# Nanobody variants against a Streptomyces thioredoxin domain-containing protein

The target is a thioredoxin domain-containing protein from Streptomyces: MNDAAVSGSPAPSNSVRPQLDVWCDLQCPDCTAALADVRALRERYGDRLDIQLRHFPLEKHKHAYAAAQAAEEAAVQGRAWPYVEAVLARTEELGTHGEKLLLDVAGELALDAEELDTALIDGRHLLVVDADQAEGKAIGVTGTPTYVIGSERLDGGKSQEGLRARIEEIADRLLAGQG

The starting template is a nanobody, numbered, like the target, sequentially along the chain: QVQLVESGGGLVQAGDSLRLSCAASGRTSSIGAMAWFRQAPGKEREFVAAIIWGGVRTYYADSVRGRFTISKDNAKNTVNLRMNSLKSEDTAIYYCAAMEYGSRGALRSPNNYNYWGQGTQVTVSS

The predicted pose of the binder on its target:
């Protein structure tokens, strides 16, 4: 029994909301598989699991930095995940056509594509992309997709099936207040 | 340059809430991110929370996630830290910091911040 209204204070913030960081390169086709896991996890946990895209553009992918910045602008415009999904569905086209694809996707989603183009030109989102990449390197991310939840890093890029089950196990433990 | 002034520190009881504020002045157009760090006696300065100035992203240390909330008001050049469910281990000097636009490096590292406030003491008694 834990009805302790000790001082009449508002209930403590006891909504344990574990965070899942998904380290992705938006030109990496393996990150497309991560979207299926993200979608399933959102369906299972709803708002109880905070799923964050973390940028890890790989140096070998010429357009990954631009794609990461475009996704950040889409987030400002309220369409982060639809934008990320659309870009990851077309990674070969991104590799071939670069920023044209990024603007085409923005138009297809009814975003302000002129503002997105301006954001790519003025570099307003580079700081978050660089900061994410630096943090990923510091915690040992070397490839994408990589999942981090609680204290555990789970390297993807192959079969994702065992990884989702492990993420769910950790999330359930944290939600149960073990953590 | 950029000047940062913290306010809102004080002595509170465990379980209480407190709100810190940091006002930036000077060349504030150069700010790319703002953060809170804290330093307890005998310990190194540690990351608490950060917010991206031109976007919507926030970042938190694991020890404060779910209890602390960072927010900003770009028009007033302020960043706030709402601290709920305070514990004795939250006792520290809290520093506001600003990172310039165009900087490279992790938001959690104090070495990447160009400007620092003088700090405000938060003491949580049991």
């Amino acid at each position: 029994m834990n009805d302790a209204a000790v001082s009449g204070s508002p209930a403590p913030s006891n909504s344990v909301r574990p965070q899942l960081d998904v380290w992705c390169d938006l030109q990496c086709p393996d990150c497309t598989a991560a979207l299926a896991d993200v979608r399933a996890l959102r369906e299972r946990y709803g708002d109880r699991l905070d799923i964050q895209l973390r940028h890890f553009p790989l140096e070998k992918h010429k357009h990954a930095y631009a794609a990461a910045q475009a996704a950040e602008e889409a987030a400002v415009q309220g369409r982060a995940w639809p934008y990320v999904e659309a870009v990851l569905a077309r990674t070969e086209e991104l590799g071939t056509h670069g920023e044209k694809l990024l603007l085409d996707v923005a138009g297809e989603l009814a975003l302000d594509a002129e503002e997105l183009d301006t954001a790519l030109i003025d570099g307003r989102h580079l700081l978050v992309v660089d900061a994410d990449q630096a943090e990923g390197k510091a915690i040992g991310v070397t490839g994408t997709p990589t999942y981090v939840i609680g204290s555990e890093r789970l390297d993807g890029g192959k079969s994702q099936e065992g990884l989702r089950a492990r993420i769910e196990e950790i999330a359930d433990r944290l939600l149960a207040g073990q953590g | 340059q950029v000047q940062l002034v913290e306010s809102g520190g004080g002595l509170v009881q465990a379980g209480d809430s407190l709100r810190l504020s940091c006002a930036a002045s000077g060349r504030t157009s150069s700010i790319g991110a703002m953060a809170w760090f804290r330093q307890a006696p005998g310990k190194e300065r540690e990351f608490v929370a950060a917010i991206i100035w031109g976007g919507v992203r926030t970042y938190y240390a694991d020890s404060v996630r779910g209890r602390f909330t960072i927010s900003k008001d770009n028009a007033k050049n302020t960043v706030n830290l709402r601290m709920n469910s305070l514990k004795s281990e939250d006792t520290a000097i809290y520093y506001c910091a600003a990172m310039e636009y165009g900087s490279r490096g992790a938001l959690r590292s104090p070495n990447n911040y160009n400007y620092w406030g003088q700090g405000t003491q938060v003491t949580v008694s049991s």

Every structure and every binding outcome below is computed from predicted models; nothing has been measured in the laboratory.

## Variant 1: I52L/R57N/S103A/G105D

This variant makes two swaps in CDR2, I52L and R57N, and two in CDR3, S103A and G105D. Together they are predicted to diminish binding, so the template is unchanged. In the template, I52 packs against target V128, while R57 forms a salt bridge with target E72 and hydrogen-bonds to the backbone of target L53. S103 and G105 make only light contacts. The variant has no reliable modelled pose, so its new contacts can't be read. A plausible reason is that N57 has no positive charge to pair with E72, but the four swaps are not separated.

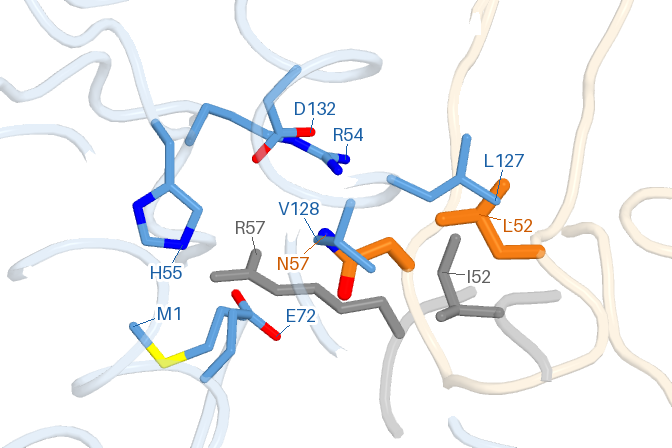
Close-up of R57N and I52L, with the old side chains in gray, the new ones in orange and target residues, including E72, L127 and V128, in blue. Only one of the repeated predictions is pictured each time, with dashes for its possible hydrogen bonds; the description keeps to bonds found in a majority of the models.

## Variant 2: I52V

Here a single CDR2 swap, I52V, trims one nonpolar side chain to a slightly smaller one. Predicted affinity is higher, and V52 enters the template. Both the old and the new residue pack against target V128, a nonpolar partner that suits either. The listed contacts therefore don't explain the gain.

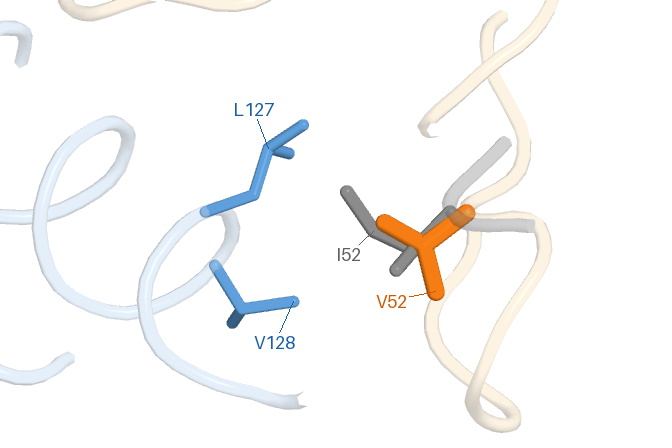
Close-up of I52V beside target residues L127 and V128.

## Variant 3: E100T/L107D

Both swaps fall in CDR3: E100T and L107D. The pair is predicted to be very harmful, and neither swap is kept. In the template, E100 lightly touches target L127, and L107 packs on target A131. No trustworthy pose emerges for the variant. One possible reason is that D107 puts a charge where a nonpolar side chain had met the nonpolar A131, though this variant can't separate that swap from E100T.

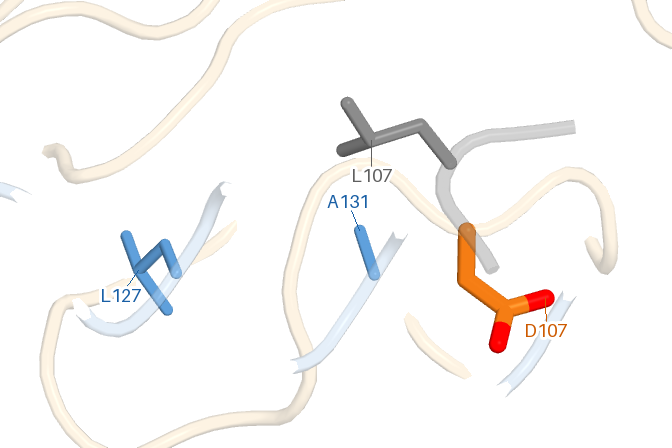
Close-up of L107D beside target residues L127 and A131.

## Variant 4: V56G/A106G

V56G in CDR2 and A106G in CDR3 each replace a small nonpolar residue with glycine. The variant is inferior by the score, and the template stands. V56 had packed on target V6, and A106 on target E135. In a different predicted pose, G56 has no steady partner, and G106 only grazes target D122, G123 and R124. Glycine has no side chain to fill these places, which may account for the loss.

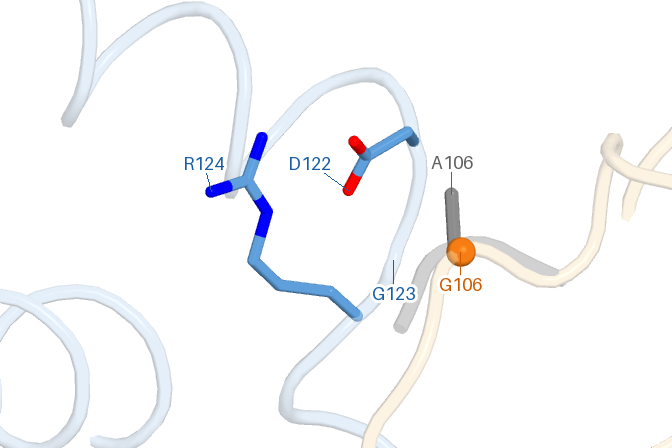
Close-up of A106G near target residues D122, G123 and R124, with the old binder laid onto the new pose.

## Variant 5: A33M/V56F/R57H/R104A

This variant combines A33M in CDR1, V56F and R57H in CDR2, and R104A in CDR3. Predicted affinity decreases, and all four swaps are dropped. Some contacts grow: M33 packs on target L127, and F56 covers target A5 as well as V6. H57 hydrogen-bonds to target E72 and D132, but the salt bridge from R57 to E72 is gone. So is the one from R104 to target D130, since A104 finds no steady contact. The pose also shifts. Losing two charge pairs may outweigh the added packing.

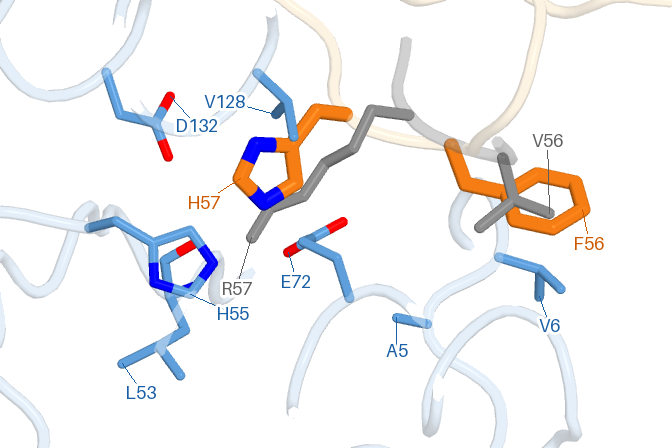
Close-up of R57H and V56F near target residues including A5, V6, E72 and D132.

## Variant 6: R57L

This variant tests position 57 in CDR2 alone, with R57L. The swap is predicted to be harmful, so R57 stays. The arginine had bridged to target E72, packed on E72 and V128, and hydrogen-bonded to the backbone of target L53. L57 instead packs on target Y65 and L126 in a different pose. Leucine gains nonpolar contact but can't pair with an acidic residue, a likely reason for the drop.

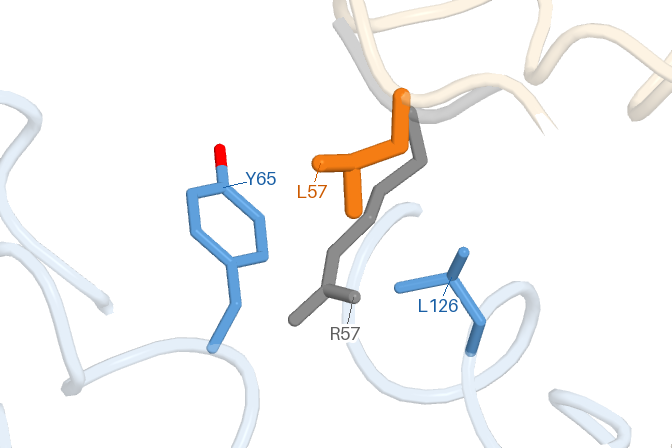
Close-up of R57L near target residues Y65 and L126, with the old binder laid onto the new pose.

## Variant 7: R57L/G105R

R57L returns, now joined by G105R in CDR3. Binding is predicted to diminish greatly, and the template does not change. G105 had made only light contact with target A131 and A134, and no dependable pose is available to show where R105 goes. Because R57L alone has a smaller predicted cost, G105R probably adds harm here, perhaps because a long side chain replaces none at all.

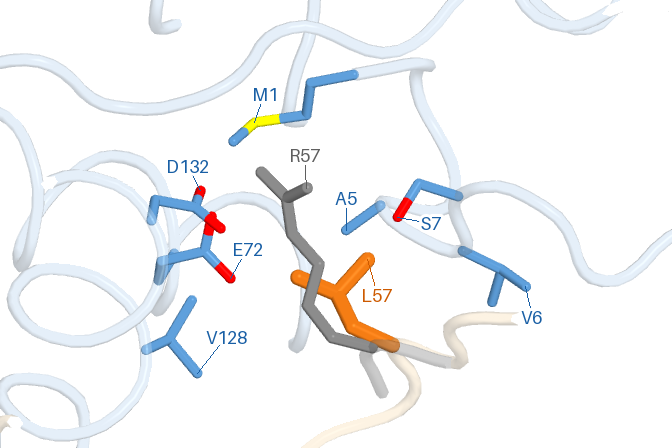
Close-up of R57L near target residues including M1, E72, V128 and D132, with the variant laid onto the earlier design's pose.

## Variant 8: T58N/G105D

T58N in CDR2 is paired with G105D in CDR3. The variant is far inferior by the score, and both swaps are discarded. T58 had hydrogen-bonded through its side chain to the backbone of target S7, while G105 lay lightly against target A131 and A134. Without a confident model of the variant, its contacts can't explain the drop or show which swap matters more.

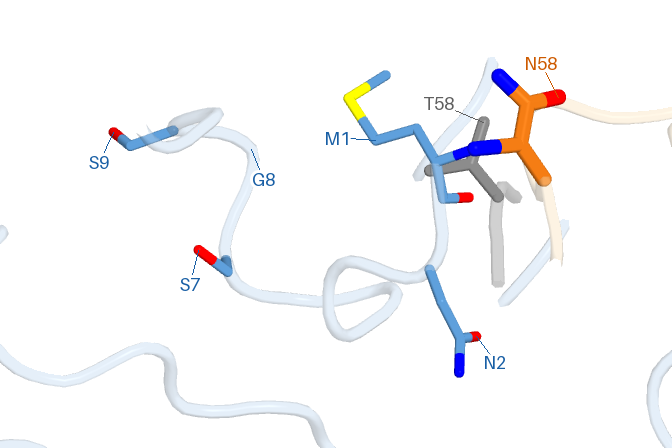
Close-up of T58N near target residues including N2, S7 and G8.

## Variant 9: G54S/A106V

This variant joins G54S in CDR2 to A106V in CDR3. Predicted affinity is lower, and the template keeps G54 and A106. G54 had only brushed target H125, whereas S54 hydrogen-bonds to the backbone of target R124 and packs on that residue. V106, however, gives up A106's packing on target E135 for a light touch on A134. The pose shifts, and binder Y59 no longer packs on target R54. The lost contacts may outweigh the new ones, but the two swaps can't be judged apart.

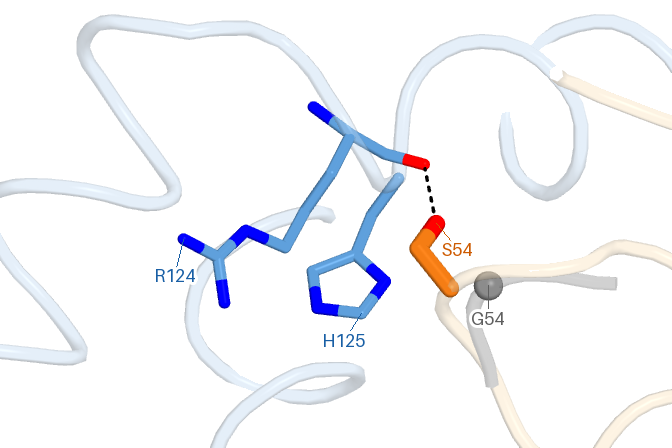
Close-up of G54S near target residues R124 and H125.

## Variant 10: G54I/N111D

The swaps are G54I in CDR2 and N111D in CDR3. This variant is predicted to boost binding greatly, and I54 and D111 join the template. I54 packs on target R124, where G54 had only brushed H125. Residue 111 has no steady target contact before or after. Binder Y101 also gains a hydrogen bond to the backbone of target D122. Isoleucine's bulk may help by covering the carbon-rich part of R124's side chain, though N111D is not tested separately.

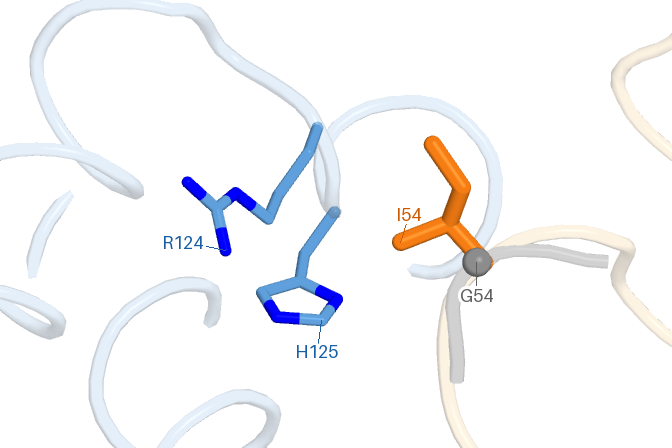
Close-up of G54I near target residues R124 and H125.

## Variant 11: G32A/V56L/S103I/R104Y

Four swaps span all three CDRs: G32A in CDR1, V56L in CDR2, and S103I and R104Y in CDR3. Together they are predicted to be very harmful, and none is retained. A32 still touches target L127 lightly. L56 loses V56's packing on target A75 and V76, and I103 has no steady contact. Y104 packs on target L126 but gives up the salt bridge from R104 to D130. As the pose shifts, R57 gains a salt bridge with target D132 but no longer packs on E72. Tyrosine's inability to replace a positive charge beside D130 may contribute.

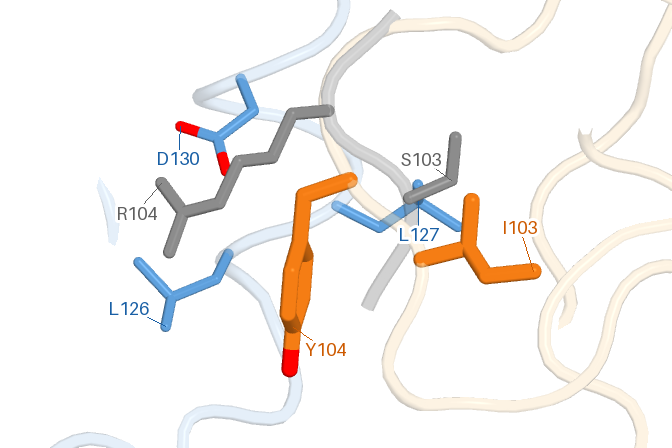
Close-up of R104Y and S103I near target residues L126, L127 and D130.

## Variant 12: E100T

E100T, in CDR3, is tried by itself. It is predicted to be harmless, with affinity essentially unchanged, and the template keeps E100. Both side chains touch target L127 only lightly, which fits a small effect. The model does lose the salt bridge between binder R104 and target D130, without a clear predicted penalty.

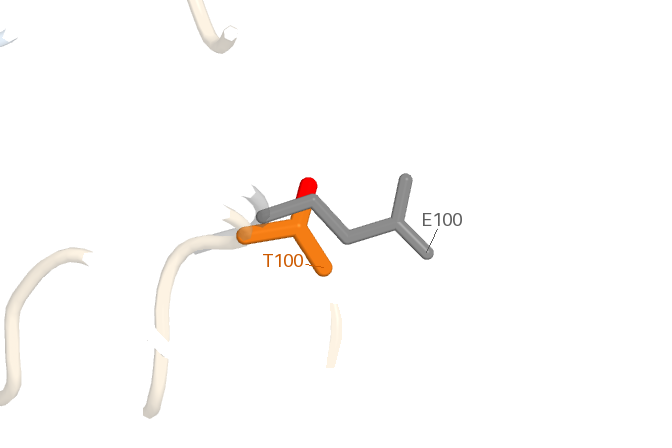
Close-up of E100T, with no target residue close enough to be drawn.

## Variant 13: V56I/T58K/Y59S/G105R

CDR2 takes V56I, T58K and Y59S, while CDR3 takes G105R. Predicted affinity falls sharply, leaving the template as it was. I56 keeps the packing on target A75 and V76, and R105 touches A131 and A134 as lightly as G105 did. K58 loses T58's hydrogen bond to the backbone of target G8. S59 loses Y59's packing on target R54 and its hydrogen bond to D132. Serine is too small to replace tyrosine's broad ring, which may explain part of the fall.

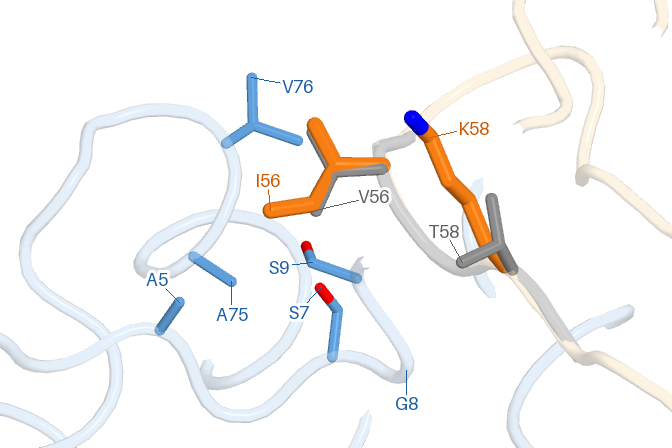
Close-up of V56I and T58K near target residues including G8, A75 and V76.

## Variant 14: V52I/G55N/L107D/S109D

This variant has V52I and G55N in CDR2, with L107D and S109D in CDR3. It is superior by the score, and all four swaps enter the template. I52 packs on target L127, V128 and A131, a wider nonpolar surface than V52 had reached. N55 hydrogen-bonds to target E72 and H125 and packs on V128, where G55 had made only light contacts. D107 still packs on A131, and D109 touches nothing steadily. The pose shifts, giving Y59 more contacts but costing V56 its packing on A75 and V76. N55's polar side chain suits E72 and H125, a reasonable partial explanation for a gain shared by four swaps.

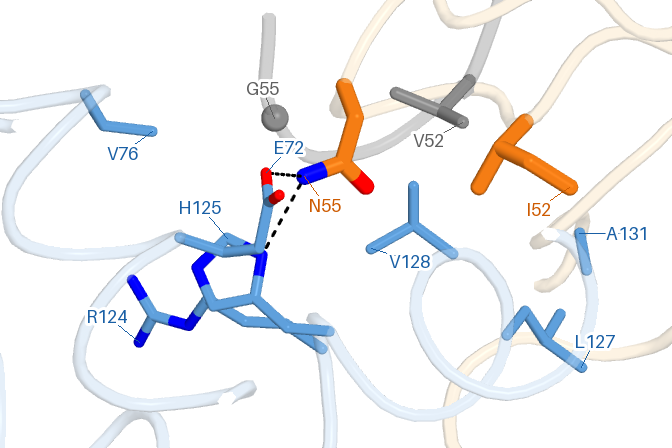
Close-up of V52I and G55N near target residues including E72, H125, L127 and V128.

## Variant 15: N55G/E100G/Y101E/D107L

N55G in CDR2 is combined with E100G, Y101E and D107L in CDR3. The combination is predicted to diminish binding, so the template is retained. G55 loses N55's hydrogen bonds to target E72 and H125. E101 loses Y101's hydrogen bond to target D122 and its packing on R124, keeping only a light touch on L127. L107 packs on A131 just as D107 did, and G100 still grazes L127. V56 regains its packing on A75 and V76. Placing an acidic residue near the acidic D122 may hurt, but the swaps remain entangled.

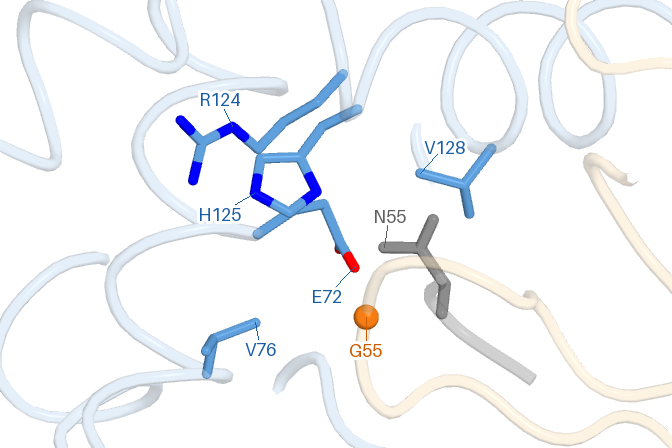
Close-up of N55G near target residues including E72, H125 and V128.

## The best design

The best design by prediction is the template formed by variant 14: QVQLVESGGGLVQAGDSLRLSCAASGRTSSIGAMAWFRQAPGKEREFVAAIIWINVRTYYADSVRGRFTISKDNAKNTVNLRMNSLKSEDTAIYYCAAMEYGSRGADRDPDNYNYWGQGTQVTVSS

It differs from the start by G54I, G55N, L107D, S109D and N111D; position 52 is isoleucine again. Its predicted affinity is far higher than the starting design's.

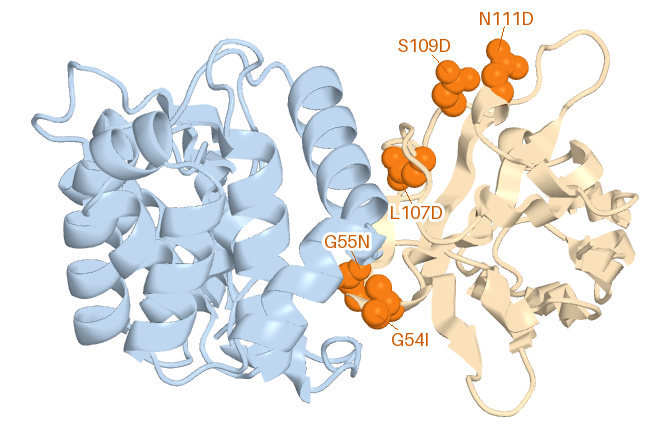
The whole final complex, with the target in pale blue, the binder in pale orange and the side chains that differ from the start as orange spheres.

## What this target wants from a binder

The predictions favor a CDR2 that combines nonpolar, polar and positively charged side chains. At 52, a branched nonpolar residue suits target L127, V128 and A131; both valine and isoleucine appear in improved designs. At 54, isoleucine against R124 is favored, though its gain arrives together with N111D. At 55, asparagine can reach E72 and H125, again with support only from combined swaps.

R57 has the clearest case: leucine alone is predicted to hurt, and variants with asparagine or histidine there also fall. Keep its positive charge near E72. Retaining T58 and Y59 is also prudent, as is keeping R104 near D130 and Y101 near D122 and R124, although their replacements were tested only in groups.

Avoid adding a side chain at G105: every variant with aspartate or arginine there scores worse, always alongside other swaps. Changes at V56 and A106 also appear only in weaker variants, so they deserve caution. Position 100 tolerates threonine. Position 107 depends on context: aspartate appears in both a much weaker variant and the best design, so no fixed rule is justified.